The target was the catalytic chain of ferredoxin-thioredoxin reductase from Sargassaceae.

Target sequence (residues cited without a prefix): MTLKKSESFYDCIKAMQQFAETYAKQTNTFFSLDPSITSIIITGLATYKDRYKVPLCPCRNYHNEEAEIELNYWICPCISMRERKECHCKLFVQPTESYASKSQKISLDTIYKNL

Starting antibody Fv (heavy chain H: and light chain L:, each numbered sequentially): VH: EVQLVESGGGLVQPGGSLRLSCAASGFAFSNHGMNWVRQAPGKGLEWVGEIKSKPDGYTTHYAESVKGRFTISRDDSKNSLYLQMNSLKTEDTAVYYCARKLGFSQAYVKKLRKGNPWGQGTTVTVSS VL: DIVMTQTPLSLSVTPGQPASISCKSSQSLQDMYGNTLLNWVLQKPGQSPQRLIYEASNRDSGVPDRFSGSGSGTDFTLKISRVEAEDVGVYYCMQSLGLPTFGQGTKLEIK

Backbone model:
């Protein structure tokens, strides 16, 4: 039996989509009314997971990405989301926000369309 | 080069107290969670507890066998980790190791791929 | 707590022959990102423990390629394709998904 394939970018998209749906349910938060925002952020998370196996927040610029991984402040869900349910990328939106959808699901087809 | 050096072990009677130290060098100590692991004579490895880094609020967690008796602390200005052991029992007899965070994705970071070194250990003997 | 169970607890191998160690966890070791947080640690006689394998199958720097890890979910295996004298010691699996826990250890000896 052959060994499992190494992670690829599309496997990382699937992993980040599943993570995002699960975490939204666990925290009672929702995706944006604009699914292109959700798709872009999931793609950014997948890029970092492909590179480092953990998803740095794609909405920040880092002087040294490996140093930020060591600190664990900005690995999604970042410290503000973990502590206060405040996701500044707008991946996880509190239901009281005007731009929150009622959805905690996003299809792979929707994500792929925005690549 | 990463180095961890434990000290403070010795012989103590049941019910006594002892404080272990771990001096760290060769890495940014304040950025890393730290662990204590012990090994009783002729036995396997047993995790004792952890203390997280400042960004994680210095939170501590303990194995059930030591909870309430042992306290982990750190002093980032001295690159030092401590284990305060109170109400010692004969079953606490072991070699005590300090170690950086065990086994998480930080090994993907190039400078941490050279293994996650443990100290040489310090021996604690609790006997009447 | 996540319970880690190793088999066998002792293994005696003729030099040049393969060895295999099994580790089972009481629950899946997959984290929220899909990574498997299972490690293999070796303690050689008279030495401190050292990690060999992280995330089930990745060798640390300097670990010979005769060591390989595999498995997912709850079932994991460490294989040594050709045992050498310097491989003697006690092998532990260890999970870092929750509060860290170790298997009982497998003592590897040369026949």
């Amino acid at each position: 039996m052959t060994l499992k394939k190494s992670e690829s970018f599309y496997d990382c998209i699937k992993a980040m989509q599943q993570f995002a749906e699960t975490y939204a349910k666990q925290t009672n938060t929702f995706f944006s009314l604009d699914p292109s925002i959700t798709s872009i952020i999931i793609t950014g998370l997948a890029t970092y997971k492909d590179r480092y196996k953990v998803p740095l927040c794609p909405c920040r610029n880092y002087h040294n990405e490996e140093a930020e991984i060591e600190l664990n402040y900005w690995i999604c869900p970042c410290i503000s989301m973990r502590e206060r349910k405040e996701c500044h990328c707008k991946l996880f939106v509190q239901p009281t926000e005007s731009y929150a959808s009622k959805s905690q699901k996003i299809s792979l087809d929707t994500i792929y369309k925005n690549l | 080069e990463v180095q961890l050096v434990e000290s403070g072990g010795g012989l103590v009677q049941p019910g006594g107290s002892l404080r272990l130290s771990c001096a760290a060098s060769g890495f940014a100590f304040s950025n890393h969670g730290m662990n204590w692991v012990r090994q009783a004579p002729g036995k396997g490895l047993e995790w004792v507890g952890e203390i997280k880094s400042k960004p994680d609020g210095y939170t501590t967690h303990y194995a059930e066998s030591v909870k309430g008796r042992f306290t982990i602390s750190r002093d980032d200005s001295k690159n030092s980790l401590y284990l305060q052991m109170n109400s010692l029992k004969t079953e606490d007899t072991a070699v005590y190791y300090c170690a950086r965070k065990l086994g998480f994705s930080q090994a993907y970071v190039k400078k941490l791929r050279k293994g996650n070194p443990w100290g040489q250990g310090t021996t604690v003997t609790v006997s009447s | 707590d996540i319970v880690m169970t190793q088999t066998p607890l002792s293994l005696s191998v003729t030099p040049g022959q393969p060895a295999s160690i099994s580790c089972k966890s009481s629950q899946s070791l997959q984290d929220m990102y899909g990574n498997t947080l299972l490690n293999w640690v070796l303690q050689k006689p008279g030495q401190s423990p050292q990690r060999l394998i992280y995330e089930a199958s990745n060798r640390d720097s300097g670990v010979p390629d005769r060591f390989s890890g595999s498995g997912s979910g709850t079932d994991f295996t460490l294989k040594i394709s050709r045992v050498e004298a310097e491989d003697v010691g006690v092998y532990y699996c260890m999970q870092s998904l929750g509060l860290p826990t170790f298997g009982q250890g497998t003592k590897l000896e040369i026949k």

All structures and binding effects described here were predicted by computation, not measured.

## Trial 1: L:Y33D

L:Y33D made the design much less likely to bind, by the model. The CDR-L1 tyrosine had packed against M16, F19, P55, I75 and C76, with hydrogen bonds from its backbone to K49 and from its hydroxyl to the C76 backbone. The variant had no reliable pose; a short, charged aspartate probably suited this largely nonpolar patch poorly.

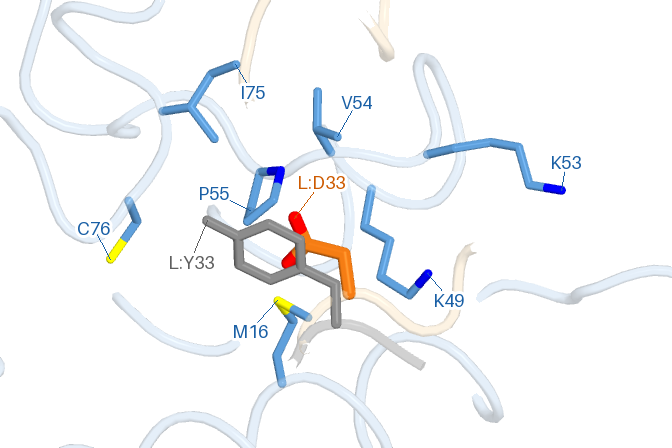
L:Y33D overlaid on the earlier pose, with the old side chain gray, the new one orange, and target residues including M16, P55 and C76 blue. Dashes in these pictures mark polar contacts in a single prediction; the discussion ignores those that don't recur across predictions.

## Trial 2: L:N35F

With L:N35F, computed binding went down sharply. The CDR-L1 asparagine had hydrogen-bonded to K49 and the K53 backbone. A phenyl ring cannot make such bonds, which may explain why the variant could not be placed with confidence.

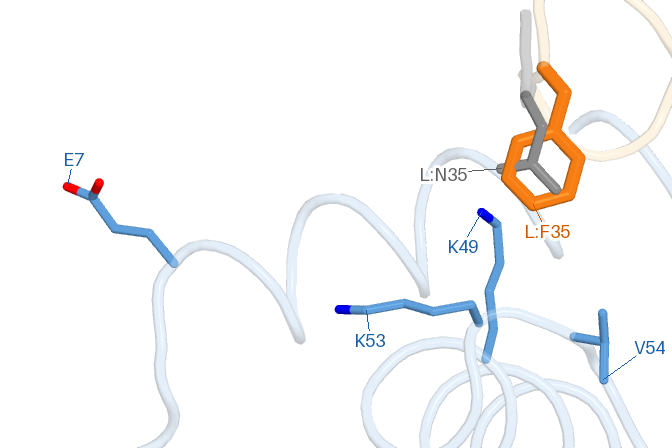
L:N35F with target residues K49, K53 and V54.

## Trial 3: H:N31W

H:N31W was computed to be unfavorable. In CDR-H1, the asparagine had rested against L71. Tryptophan may have been too bulky there, although the variant's pose was too uncertain to show this.

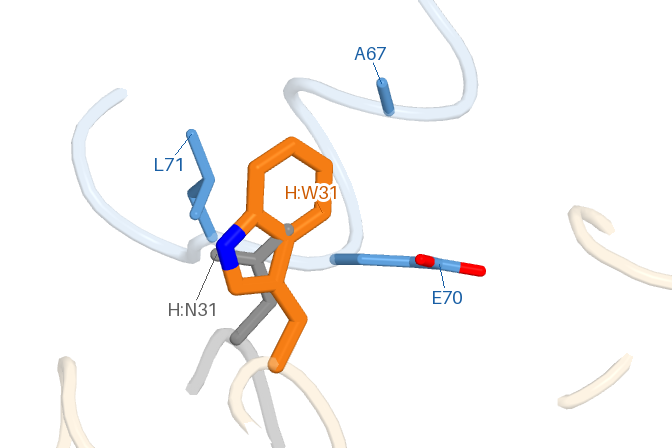
H:N31W beside target residues A67, E70 and L71.

## Trial 4: H:Y108R

H:Y108R greatly lowered computed binding. The CDR-H3 tyrosine had lain against K53, and no dependable pose emerged with arginine. An aromatic ring can pack along a lysine's hydrocarbon stem, whereas a second positive charge was plausibly repelled.

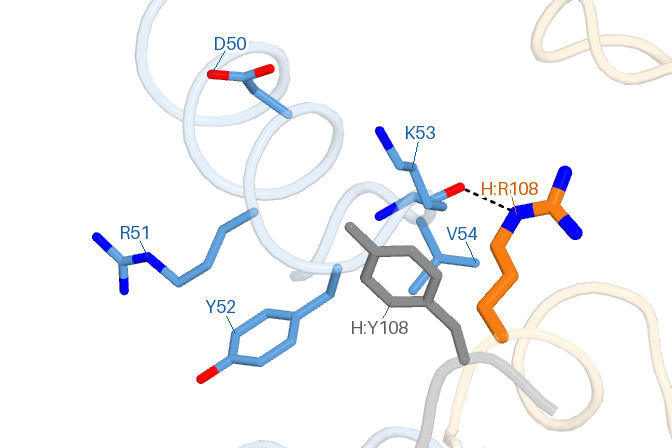
H:Y108R and the target segment from D50 to V54.

## Trial 5: L:N35W

The mutation L:N35W was computed to be strongly unfavorable. As with phenylalanine, the binding geometry became uncertain. Tryptophan can donate a hydrogen bond, but its large ring probably could not reproduce the asparagine's links to K49 and the K53 backbone.

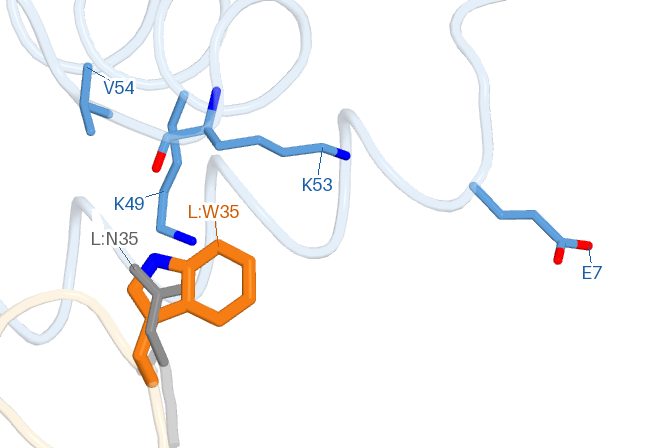
L:N35W near target residues K49, K53 and V54.

## Trial 6: H:S105G

H:S105G raised computed binding and was carried forward. The CDR-H3 serine had only grazed V54, and glycine lay in similarly faint contact with V54 and I69. These contacts did not explain the gain; glycine's backbone freedom may have helped the loop settle.

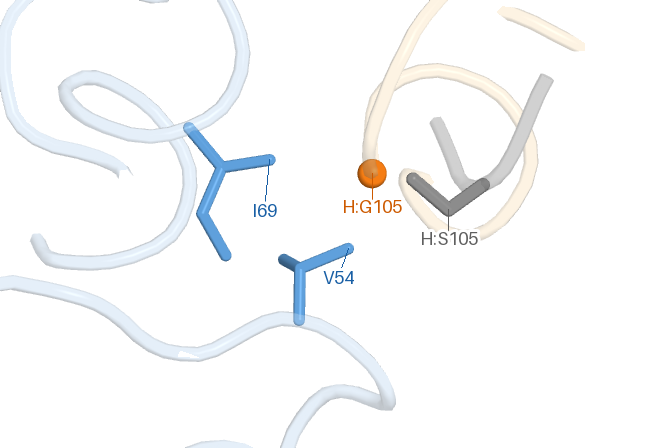
H:S105G with target residues V54 and I69.

## Trial 7: L:N35F

L:N35F, repeated with H:S105G in place, left the design far less likely to bind, by the model. The asparagine had still bonded to K49 and the K53 backbone, and its replacement again gave no trustworthy pose. The altered heavy-chain loop had apparently not eased the demands on this position.

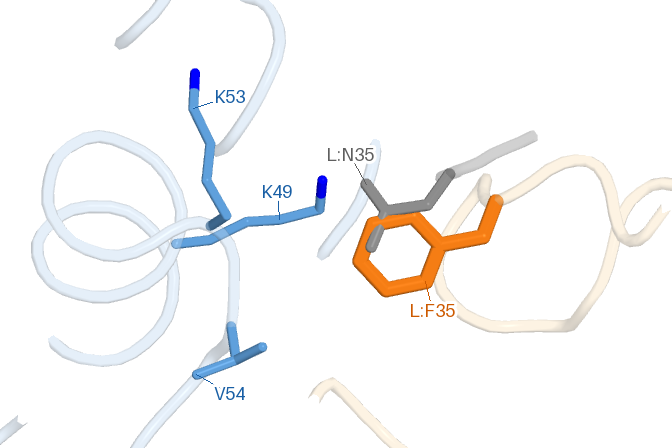
L:N35F alongside target residues K49, K53 and V54.

## Trial 8: L:Y33F

Computed binding fell steeply with L:Y33F. The mutation retained the ring that had packed among M16, F19, V54, P55, I75 and C76, removing only the hydroxyl bonded to the C76 backbone. Although the new contacts could not be assigned reliably, the result suggested that a ring alone was insufficient.

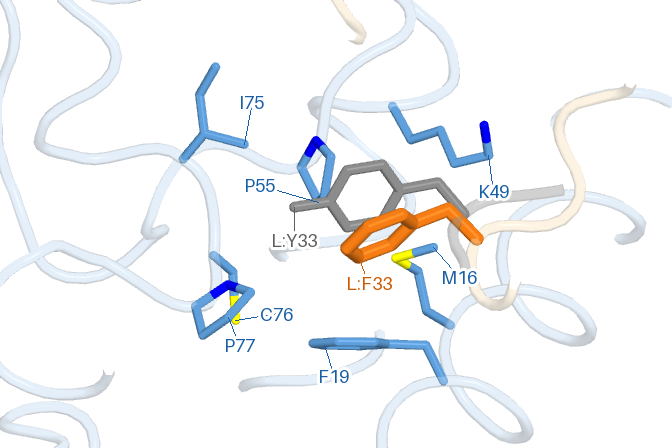
L:Y33F among target residues M16, F19, P55 and C76.

## Trial 9: H:F104N

H:F104N was computed to be strongly favorable and joined H:S105G in the best design so far. The CDR-H3 phenylalanine had packed against N72, whereas asparagine only brushed V54, I69 and I75. The contacts offered no clear reason, though a smaller, polar residue may have been easier to accommodate near N72.

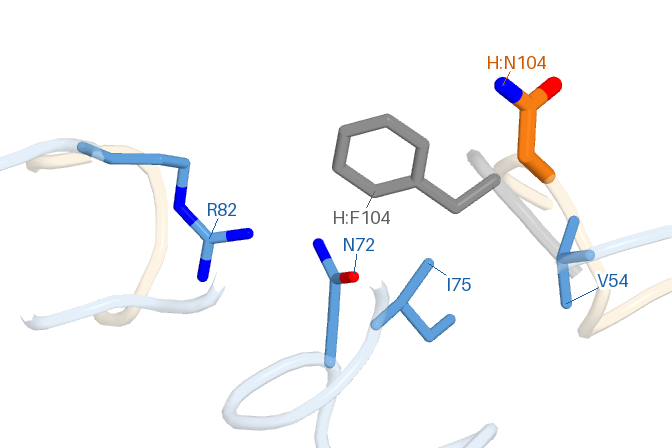
H:F104N with target residues V54, N72, I75 and R82.

## Trial 10: L:N35S

After L:N35S, computed binding went down. Serine kept the hydrogen bond to K49 but lost the one to the K53 backbone, perhaps because it was too short. Elsewhere, a hydrogen bond from H:N31 to E70 and the packing of L:Y33 against V54 also disappeared.

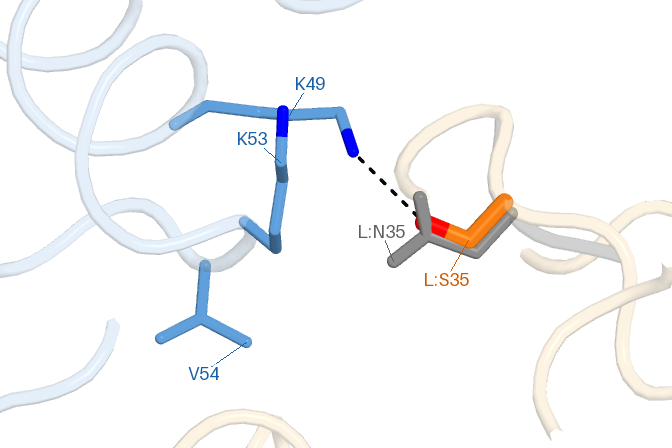
L:N35S beside target residues K49, K53 and V54.

## Trial 11: L:Y33G

By the model, L:Y33G made binding far less likely. Glycine removed both the ring that had covered the patch around M16, F19 and P55 and the hydroxyl that had reached C76. No reliable pose remained, consistent with this side chain acting as an anchor.

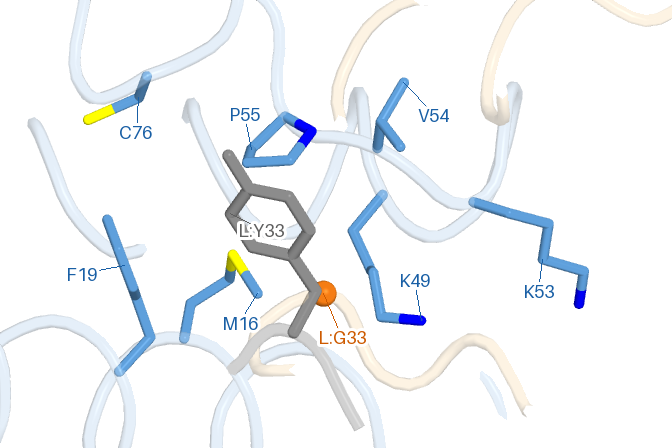
L:Y33G overlaid on the earlier pose, with target residues M16, F19, P55 and C76.

## Trial 12: H:Q106R

H:Q106R, in CDR-H3, was computed to be unfavorable. Glutamine had hydrogen-bonded to the E70 backbone; arginine instead bonded to N72 and packed against N72 and I75. H:H32 gained packing with E70 and H:D56 a hydrogen bond to N72, but H:Y108 lost its packing with K53, as did H:L112 with E70. The new contacts apparently did not make up for those displaced.

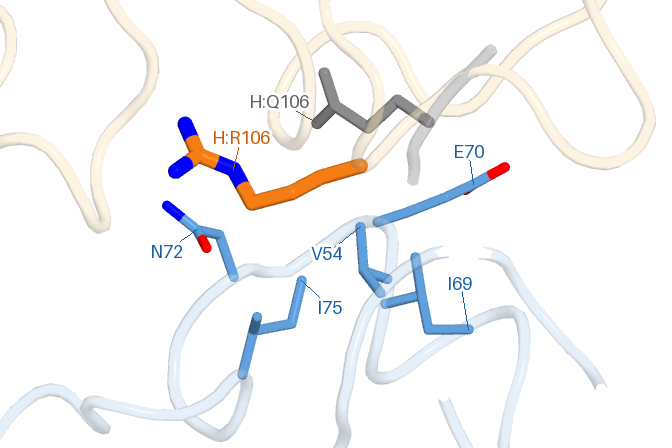
H:Q106R with target residues E70, N72 and I75.

## Trial 13: L:Y33M

L:Y33M produced a large drop in computed binding. Methionine still packed against M16, F19 and P55, but gave up the tyrosine's other packing and the hydrogen bonds to K49 and C76. L:N35 also lost its bond to the K53 backbone. Nonpolar contact alone again seemed inadequate.

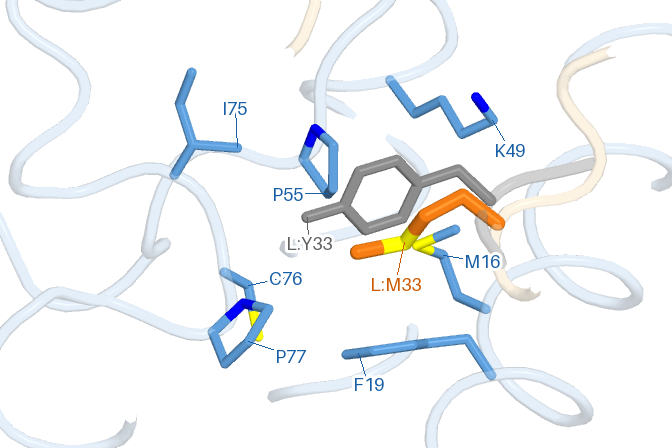
L:Y33M among target residues M16, F19, K49, P55 and C76.

## Trial 14: L:Y33H

L:Y33H made the design more likely to bind, by the model, and was kept. Histidine packed against the same residues as methionine, M16, F19 and P55, yet preserved the hydrogen bonds from its backbone to K49 and from its side chain to the C76 backbone. The comparison suggested that these bonds mattered more than the tyrosine's wider packing.

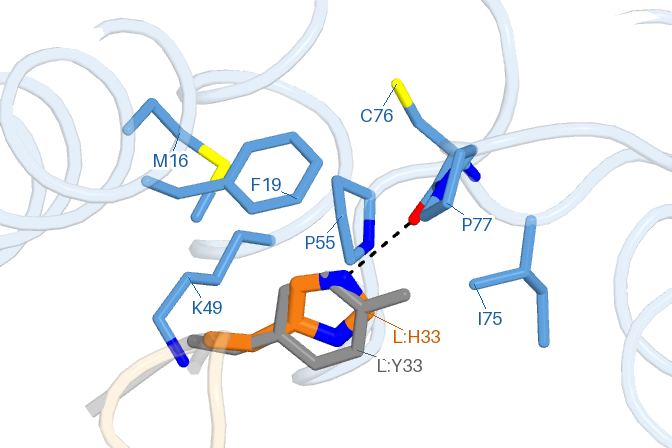
L:Y33H among target residues M16, F19, K49, P55 and C76.

## Trial 15: L:M32R

L:M32R was computed to be highly unfavorable. The CDR-L1 methionine had rested against F19 and P77, and the arginine variant could not be positioned reliably. A charged group was probably a poor match for these nonpolar rings.

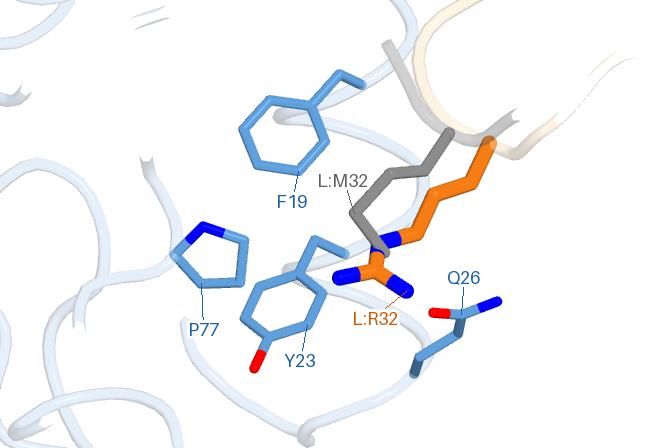
L:M32R overlaid on the earlier pose, with target residues F19, Y23, Q26 and P77.

## Trial 16: L:M32G

Computed binding declined with L:M32G. In place of methionine's packing against F19 and P77, glycine made only marginal contact with F19. The penalty was smaller than for arginine, suggesting that leaving this surface uncovered cost less than placing a bulky, charged group on it.

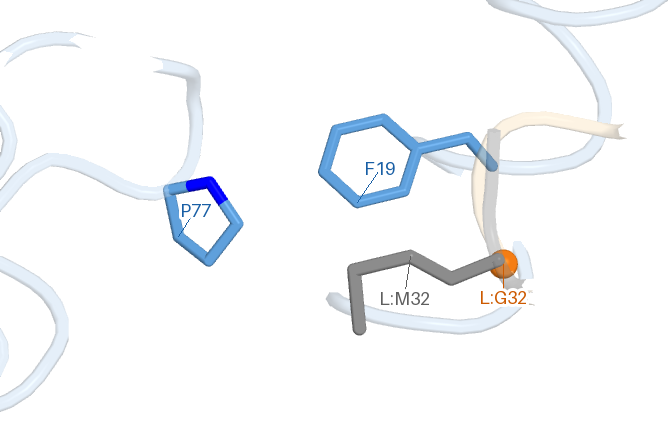
L:M32G beside target residues F19 and P77.

## Trial 17: H:L112W

With H:L112W, the design was much less likely to bind, by the model. Tryptophan packed against E70 as the CDR-H3 leucine had, but H:H32 lost a hydrogen bond to E70, and H:N104 lost the packing it had by then formed with N72. The larger ring may have displaced neighboring parts of the interface.

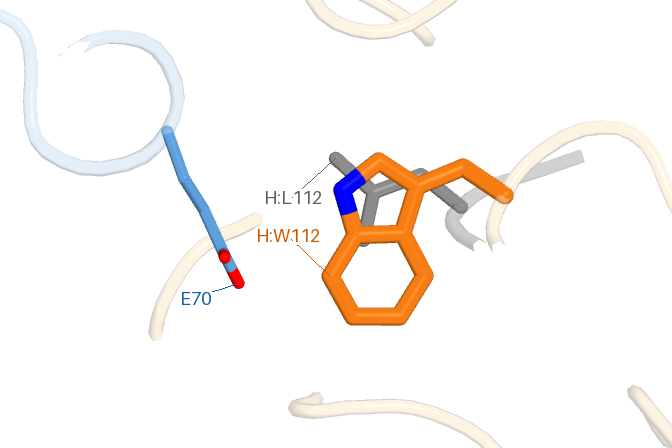
H:L112W with target residue E70.

## The best design and what the predictions favored

The best design overall carried H:F104N, H:S105G and L:Y33H. It had a confidently predicted interface and was far more likely to bind than the starting design, by the model.

Final sequence: VH: EVQLVESGGGLVQPGGSLRLSCAASGFAFSNHGMNWVRQAPGKGLEWVGEIKSKPDGYTTHYAESVKGRFTISRDDSKNSLYLQMNSLKTEDTAVYYCARKLGNGQAYVKKLRKGNPWGQGTTVTVSS VL: DIVMTQTPLSLSVTPGQPASISCKSSQSLQDMHGNTLLNWVLQKPGQSPQRLIYEASNRDSGVPDRFSGSGSGTDFTLKISRVEAEDVGVYYCMQSLGLPTFGQGTKLEIK

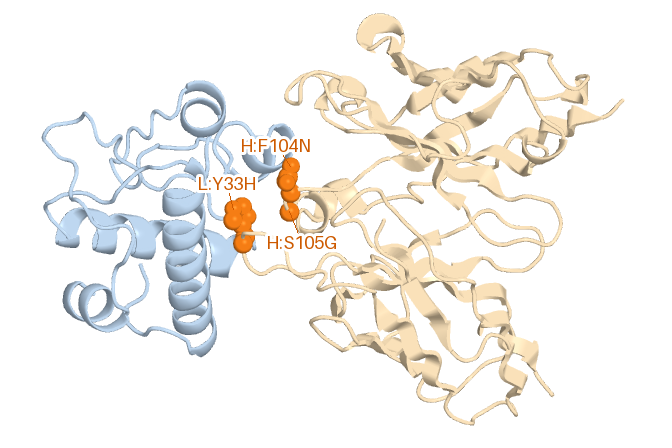
The final complex, with the target pale blue, the binder pale orange, and H:F104N, H:S105G and L:Y33H as orange spheres.

In the light chain, the predictions favored a hydrogen-bonding ring at L:33, histidine ahead of tyrosine, to cover M16, F19 and P55 while reaching the C76 backbone. Phenylalanine, methionine, glycine and aspartate were all strongly disfavored there. Nonpolar methionine suited L:32, against F19 and P77, better than arginine or glycine. At L:35, asparagine bridged K49 and the K53 backbone and was preferred to serine and especially to large aromatics.

In the heavy chain, the predicted interface centered on E70, with hydrogen bonds from H:N31, H:H32 and H:Q106 and packing from H:L112. Around it, H:Y108 lay against K53, while the unvaried H:V109 met E66 and I69 and the unvaried H:P55 met Y73. The predictions favored smaller residues in part of CDR-H3, asparagine at H:104 and glycine at H:105. They argued against tryptophan's bulk at H:31 or H:112 and against arginine at H:106 or H:108.